Client: My target is a bacterial SpoIIAA-like protein: MIEFMKESSAGIVGLHVTGMLHESDYAEFLPKLEELFREHGTLRVLFYADSDFRGWDMSAAWQDASLGFRHAADFERLALVGAPDWVVWCVRLSAFLFKGEVRVFSAEELQDAWHWLRG

The starting nanobody is: QVQLVESGGGSVQAGGSLRLSCAASGNNFRLFIMGWFRQAPGKEREGVAALLVGDGKAYYADSVKGRFTVSLDNAKNTVYLQMNSLKPEDTALYYCAAAVWIYDDDDPPFPPKDYWGQGTQVTVSA

The predicted pose of the binder on its target:
């Protein structure tokens, strides 16, 4: 499941991910995120992998990677919180496309990540 | 296990062209992302281009846009980097990298595995 976090406001968006992600989670979520990119031009995004998070199936992984590559120049700041090592690795492969800044936080550093996004 | 083998490197005069190949081989794998990286002497490794295999879209570093083109032959699991209008600043060791699903053991395998080639040298003389 992908849910917008209540701490989100304007161009600062928190995403809480739980369980196994499927293509259907992205079908529901992507239109809302694309509208936020359209409204604000660039976003500051927090990706929070809950302890219940188990990863992506193959279809969901393609959707997530496609989103990241499509909008690489549109992420002003990206905070990866509690993300598995292979997720961080995939982001680093695309890092040369990013115009903004990407930072990795442990799950215990969620509030530090919010502070960084809002600073 | 997956192996990546680069080929097509060499020496060329400025303004010239080269085409690099990266062939992926192994059992029961699917390519997820393929990319080209380069490292010049005394410099950090930098990304050059990436291809998202599922939709066939390619992405480029600003320094190579309009000069370099990446493409994929899915039947051969081979990615190409066509390098045109080469400059001395393009001189580097070029690496192919891939994120790969190995699906025969567990479906879906959660972490794609990353693989790197040994590199192929490109030298551009003034």
């Amino acid at each position: 499941m992908i849910e917008f976090m209540k701490e989100s406001s304007a161009g600062i968006v928190g995403l809480h991910v739980t369980g196994m992600l499927h293509e259907s989670d992205y079908a529901e979520f992507l239109p809302k995120l694309e509208e936020l990119f359209r409204e604000h031009g660039t976003l500051r995004v927090l990706f929070y992998a809950d302890s219940d998070f188990r990863g992506w199936d193959m279809s969901a992984a393609w959707q997530d990677a496609s989103l990241g590559f499509r909008h690489a120049a549109d992420f002003e700041r990206l905070a990866l919180v509690g993300a598995p090592d292979w997720v961080v690795w995939c982001v680093r492969l695309s890092a040369f496309l990013f115009k903004g800044e990407v930072r990795v936080f442990s799950a215990e550093e969620l509030q530090d990540a919010w502070h960084w996004l809002r600073g | 296990q997956v192996q990546l083998v680069e080929s097509g490197g060499g020496s060329v005069q400025a303004g010239g062209s080269l085409r690099l190949s990266c062939a992926a081989s192994g059992n029961n794998f699917r390519l997820f992302i393929m990319g080209w990286f380069r490292q010049a002497p005394g410099k950090e490794r930098e990304g050059v281009a990436a291809l998202l295999v599922g939709d066939g879209k390619a992405y480029y570093a600003d320094s190579v846009k309009g000069r370099f083109t990446v493409s994929l032959d899915n039947a051969k699991n081979t990615v190409y980097l066509q390098m045109n209008s080469l400059k001395p600043e393009d001189t580097a060791l070029y690496y192919c990298a891939a994120a790969v699903w190995i699906y025969d053991d567990d479906d879906p395998p959660f972490p794609p595995k990353d693989y790197w080639g040994q590199g192929t040298q490109v030298t551009v003389s003034a």

How does it sit?

Consultant: All structures and outcomes here are computed, so any statement about binding is a prediction. Numbering runs sequentially along each chain, without an antibody scheme.

The nanobody covers a largely hydrophobic, helical surface. Its F32 in CDR1 and L52 in CDR2 lie against the target's W62 and A65, while its I33, L52 and Y59 gather around target F69. In CDR3, W101 meets target M58 and A61, P111 and P112 meet target W86, and D114 hydrogen-bonds to target W89. From the framework, F37 touches target L93 and D62 forms a salt bridge with target K99.

Client: What does the mutation G54R in CDR2 do?

Consultant: It brings a predicted gain and becomes the running best. Glycine only grazes target W62, whereas arginine rests against it. The long side chain probably covers aromatic surface that glycine leaves exposed.

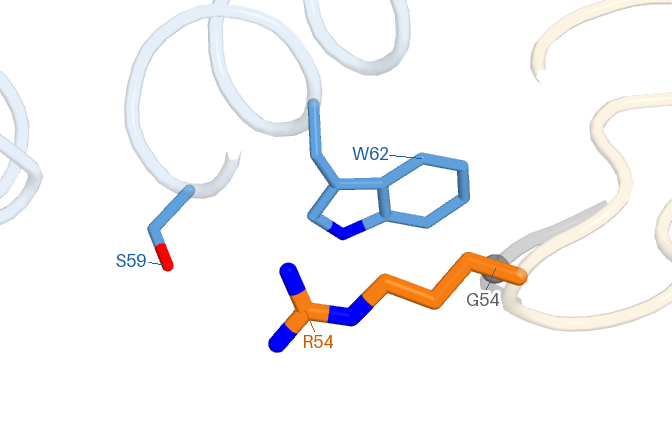
G54R near target S59 and W62, with the old side chain gray, the new one orange and target residues blue. Throughout, dashed lines are the polar contacts of just the one model drawn; a bond that most other predictions lack is treated as absent in the text.

Client: What about L52I with Y59M, both in CDR2?

Consultant: Predicted affinity falls sharply. In the running best, L52 contacts target A65, S66 and F69, and Y59 contacts target F69 and L97. The variant cannot be placed reliably. Both mutations stay hydrophobic, so shape may matter here, but their effects can't be separated.

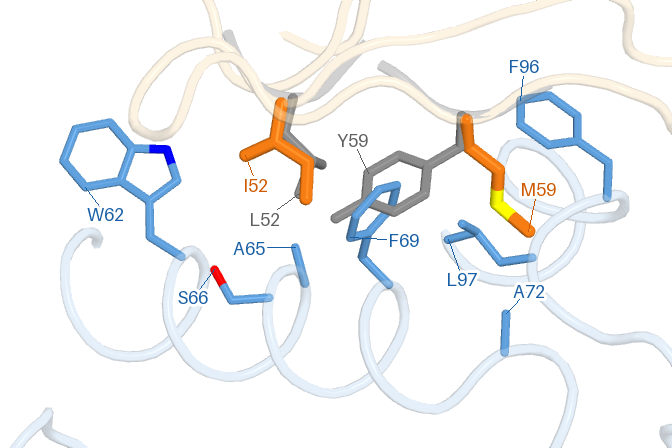
L52I and Y59M beside target A65, S66, F69 and L97.

Client: And A99I in CDR3?

Consultant: The prediction is about level, so the running best stands. Alanine just brushes target L93; isoleucine reaches C90 and L93, and binder W116 also picks up L93. There seems to be room for bulk, without a reward for it.

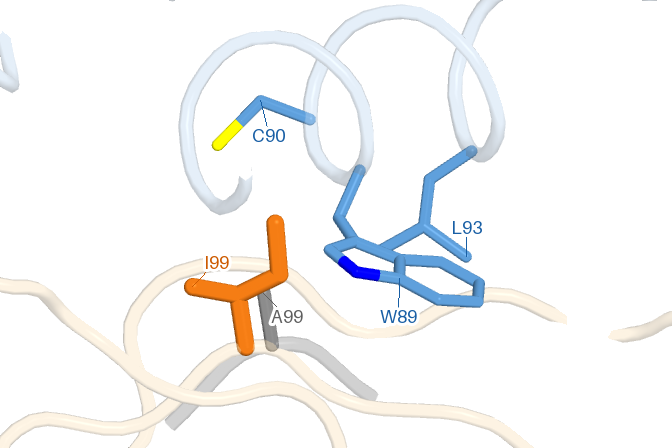
A99I with target W89, C90 and L93.

Client: How does L52A with D55I fare?

Consultant: It ranks far worse, and its binding position is uncertain. Alanine lacks leucine's reach toward target A65, S66 and F69, while isoleucine replaces a charged CDR2 residue lying against target W62. Either could be responsible.

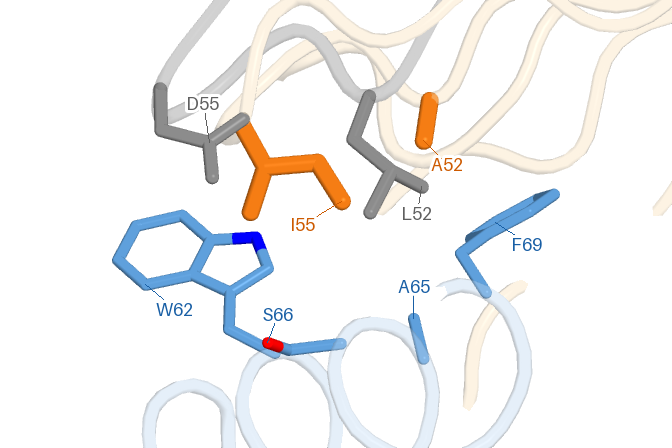
L52A and D55I near target W62, A65, S66 and F69.

Client: Take P109T with D114L, in CDR3.

Consultant: The pair comes out ahead in the prediction and is carried forward. Position 109 trades a glancing contact with target M58 for one with M20. At 114, aspartate touches target W89, and leucine spans both W89 and L93. Binder A99 and W116 also engage that patch, though A50 loses target F96. A nonpolar residue plausibly suits this greasy surface better than a charge, but the trial doesn't isolate it.

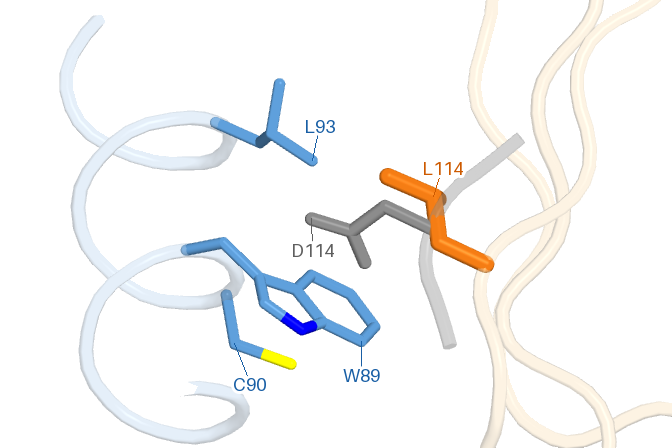
D114L facing target W89, C90 and L93.

Client: What happens with R54Y and W101L?

Consultant: A large predicted loss. Tyrosine still meets target W62, but leucine at 101 keeps only M58, giving up target A61. New contacts, including binder F110 with target W56 and A61, don't compensate. Tryptophan's broad ring may be missed, or arginine's charge, or both.

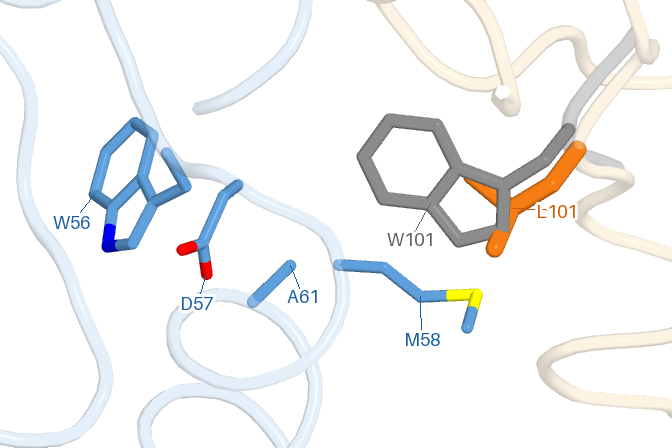
W101L among target W56, D57, M58 and A61.

Client: Suppose F32N is combined with L52I.

Consultant: That comes out far behind in the prediction, with no trustworthy placement. Binder F32 normally covers target A61, W62 and A65, next to L52's patch. A small polar asparagine seems a poor substitute there, although L52I also features in an earlier large loss.

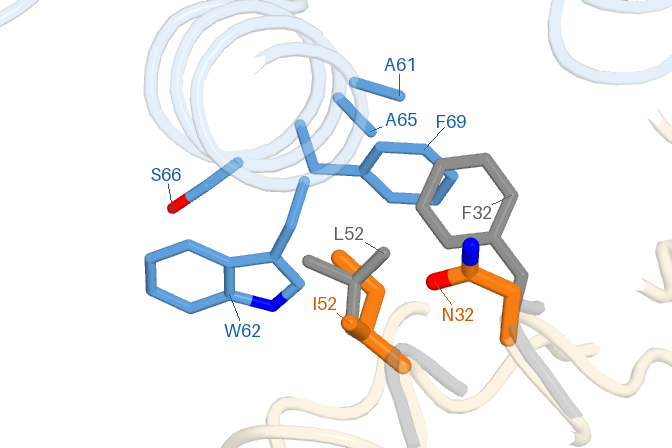
F32N and L52I near target A61, W62, A65 and F69, with the variant laid onto the earlier design's pose.

Client: And M34V in CDR1 with F110T in CDR3?

Consultant: Predicted affinity rises, making this the running best. Neither position holds a consistent contact with the target, before or after, so contacts don't explain the gain. An effect on loop shape is possible.

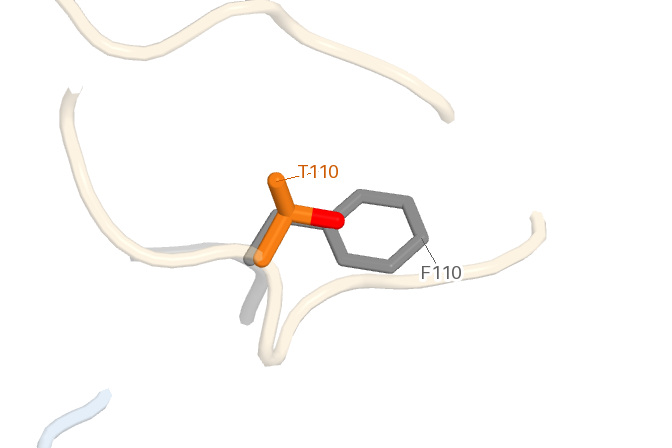
F110T, with no target residue close enough to draw.

Client: What does P112L do?

Consultant: It ranks far worse. Leucine touches target W86 just as proline does, and binder F37 and A50 gain target F96. However, a salt bridge that the running best has between binder R54 and target E23 disappears. Proline's rigid ring may hold CDR3 in a shape on which distant contacts depend.

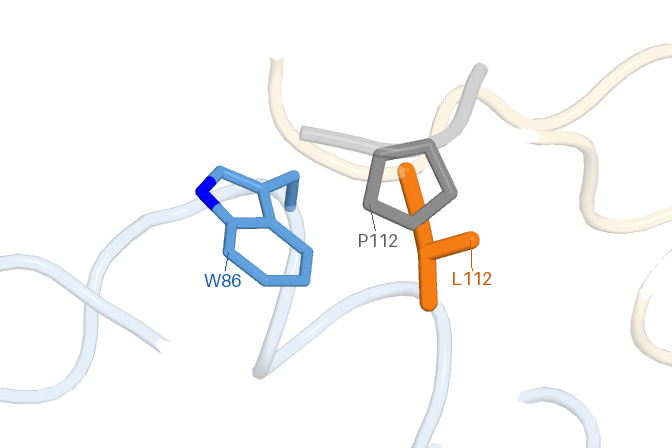
P112L against target W86.

Client: How about V53P in CDR2?

Consultant: It yields a predicted gain and joins the running best. Neither valine nor proline keeps in touch with the target at this stage, but binder R54 gains a hydrogen bond to target S59, and binder F32 reaches target W86. Proline may help by restraining the backbone beside R54.

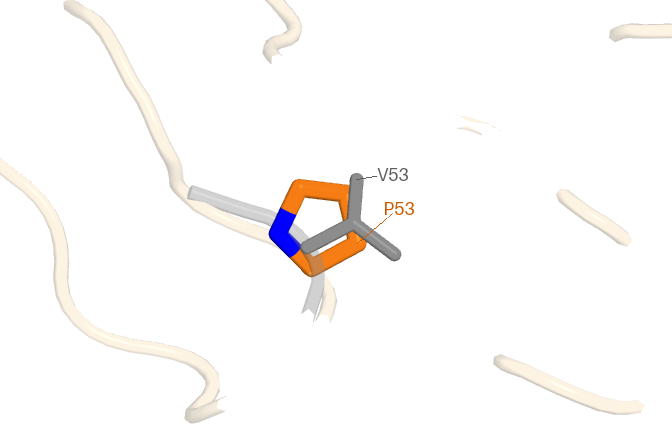
V53P, with no target residue near enough to show.

Client: What of L52V with P111S?

Consultant: Predicted affinity drops steeply. Valine keeps target F69 but loses A65 and S66, and serine only skims target G55, W56 and W86, where proline sits firmly on W86. Binder I33 and F37 gain target W89, while the R54 hydrogen bond and the D62 salt bridge to target K99 vanish. The nanobody appears to shift when these side chains change together.

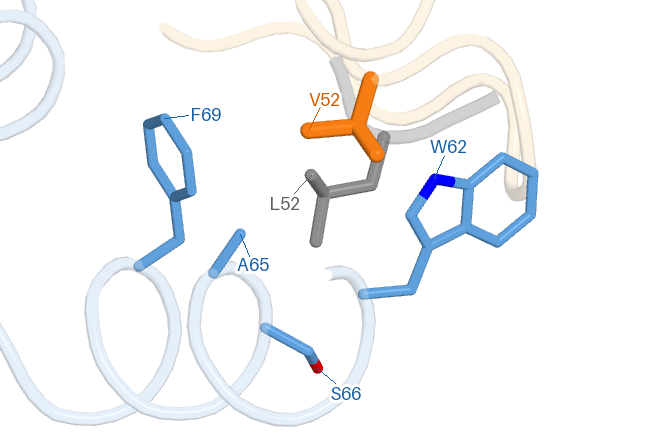
L52V beside target W62, A65, S66 and F69.

Client: And A99S with Y103F, in CDR3?

Consultant: They come out behind in the prediction. Serine gives up alanine's contact with target W89 and merely grazes C90, phenylalanine keeps tyrosine's contact with target M58, and binder F32 loses target W86. Since isoleucine is tolerated at 99, polarity may be the trouble, though removing tyrosine's hydroxyl could also count.

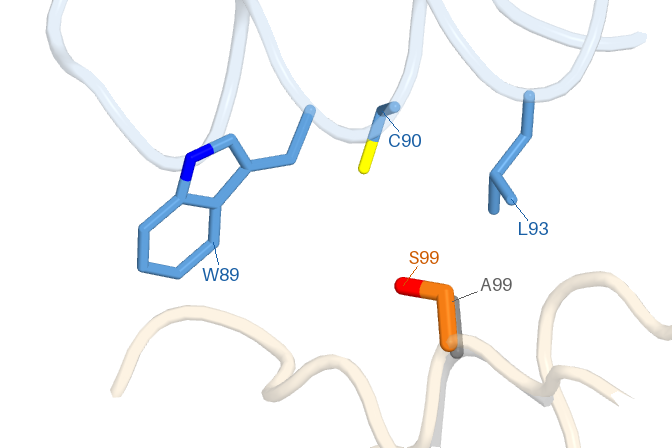
A99S near target W89, C90 and L93.

Client: How does D55F with P112L compare?

Consultant: It is a large predicted loss, and the model can't settle how it docks. The original residues touch target W62 and W86, respectively. P112L is costly by itself, so this says little about phenylalanine at 55.

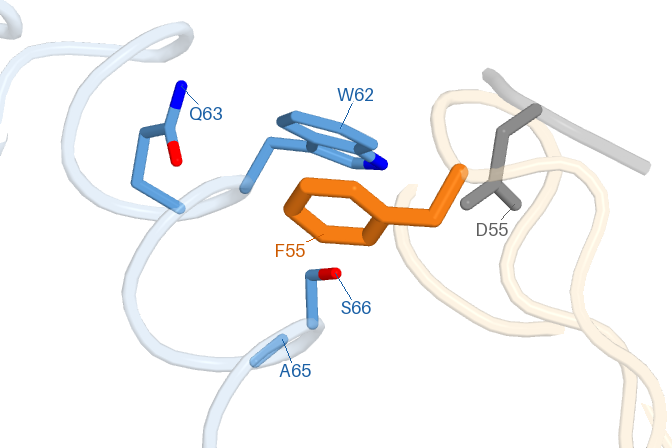
D55F near target W62, Q63, A65 and S66, with the variant laid onto the earlier design's pose.

Client: What about P112D alone?

Consultant: It ranks worse. Aspartate drops proline's contact with target W86, and binder F32, A99 and W116 lose target W86, W89 and L93, respectively, while other contacts form. A charge is probably a poor partner for that ring, and proline's backbone restraint is again gone.

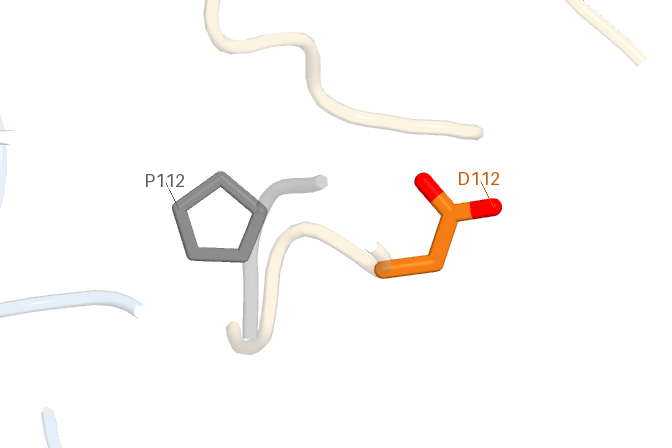
P112D, with the old binder laid onto the new pose and no target residue close enough to draw.

Client: And Y59E?

Consultant: Predicted affinity falls a long way. Glutamate still reaches target F69 and L97, but binder I33 loses F69, F32 loses target W86, and R54 loses its hydrogen bond. Binder K57 gains F69, to no avail. A carboxylate likely can't replace an aromatic ring against these nonpolar residues.

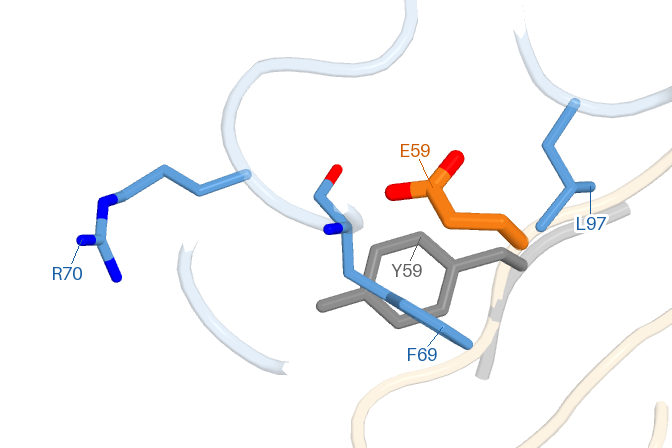
Y59E with target F69, R70 and L97.

Client: What does R54I with P112W give?

Consultant: It comes out far behind in the prediction. Isoleucine keeps target W62 but cannot make arginine's salt bridge to E23 or hydrogen bond to S59. Tryptophan at 112 extends from target W86 to W56 and A61, while binder W101 loses target A61, perhaps crowded out. Both mutations may contribute.

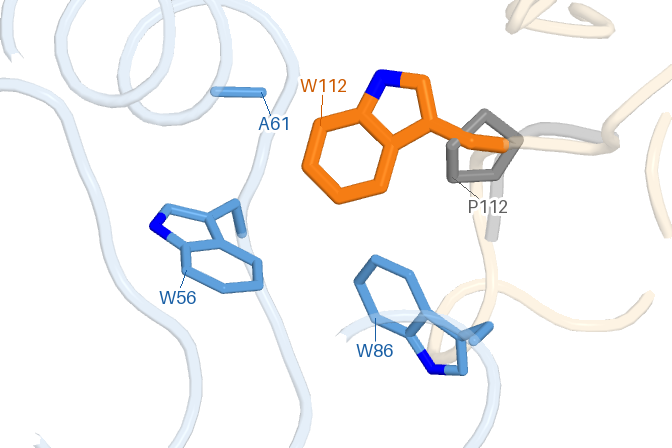
P112W among target W56, A61 and W86.

Client: Which design is best overall?

Consultant: The one carrying M34V, V53P, G54R, P109T, F110T and D114L. It ranks far better than the start, with a confidently predicted interface: QVQLVESGGGSVQAGGSLRLSCAASGNNFRLFIVGWFRQAPGKEREGVAALLPRDGKAYYADSVKGRFTVSLDNAKNTVYLQMNSLKPEDTALYYCAAAVWIYDDDDPTTPPKLYWGQGTQVTVSA

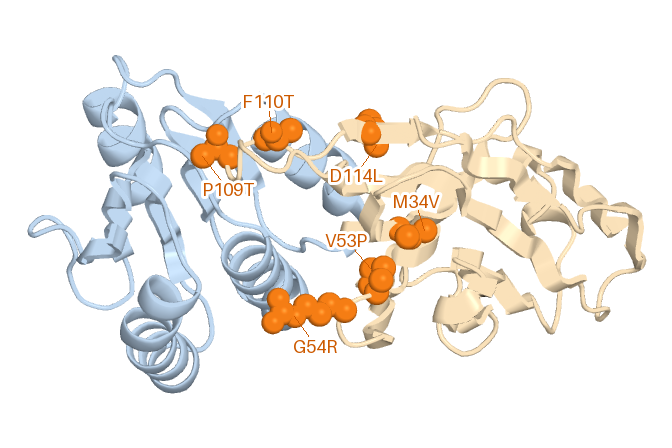
The final complex, with the target pale blue, the binder pale orange and side chains that differ from the start as orange spheres.

Client: So what does this target want from a binder?

Consultant: The predictions favor well-fitted hydrophobic coverage of its helices, supported by polar links. On the binder, that means aromatic F32 and W101 around target A61, L52 and aromatic Y59 around target F69, and nonpolar residues at 99 and 114 by target W89 and L93. Arginine suits 54, where it covers target W62 and bonds to E23 and S59, and D62 pairs with target K99. Prolines are favored at 53 and 112, and P111 also rests on target W86. The evidence for 32, 52, 101, 111 and 114 comes only from paired mutations.

The predictions argue against replacing P112, putting a negative charge at 59, or shortening or reshaping L52. Extra bulk or extra contacts alone don't ensure a predicted gain.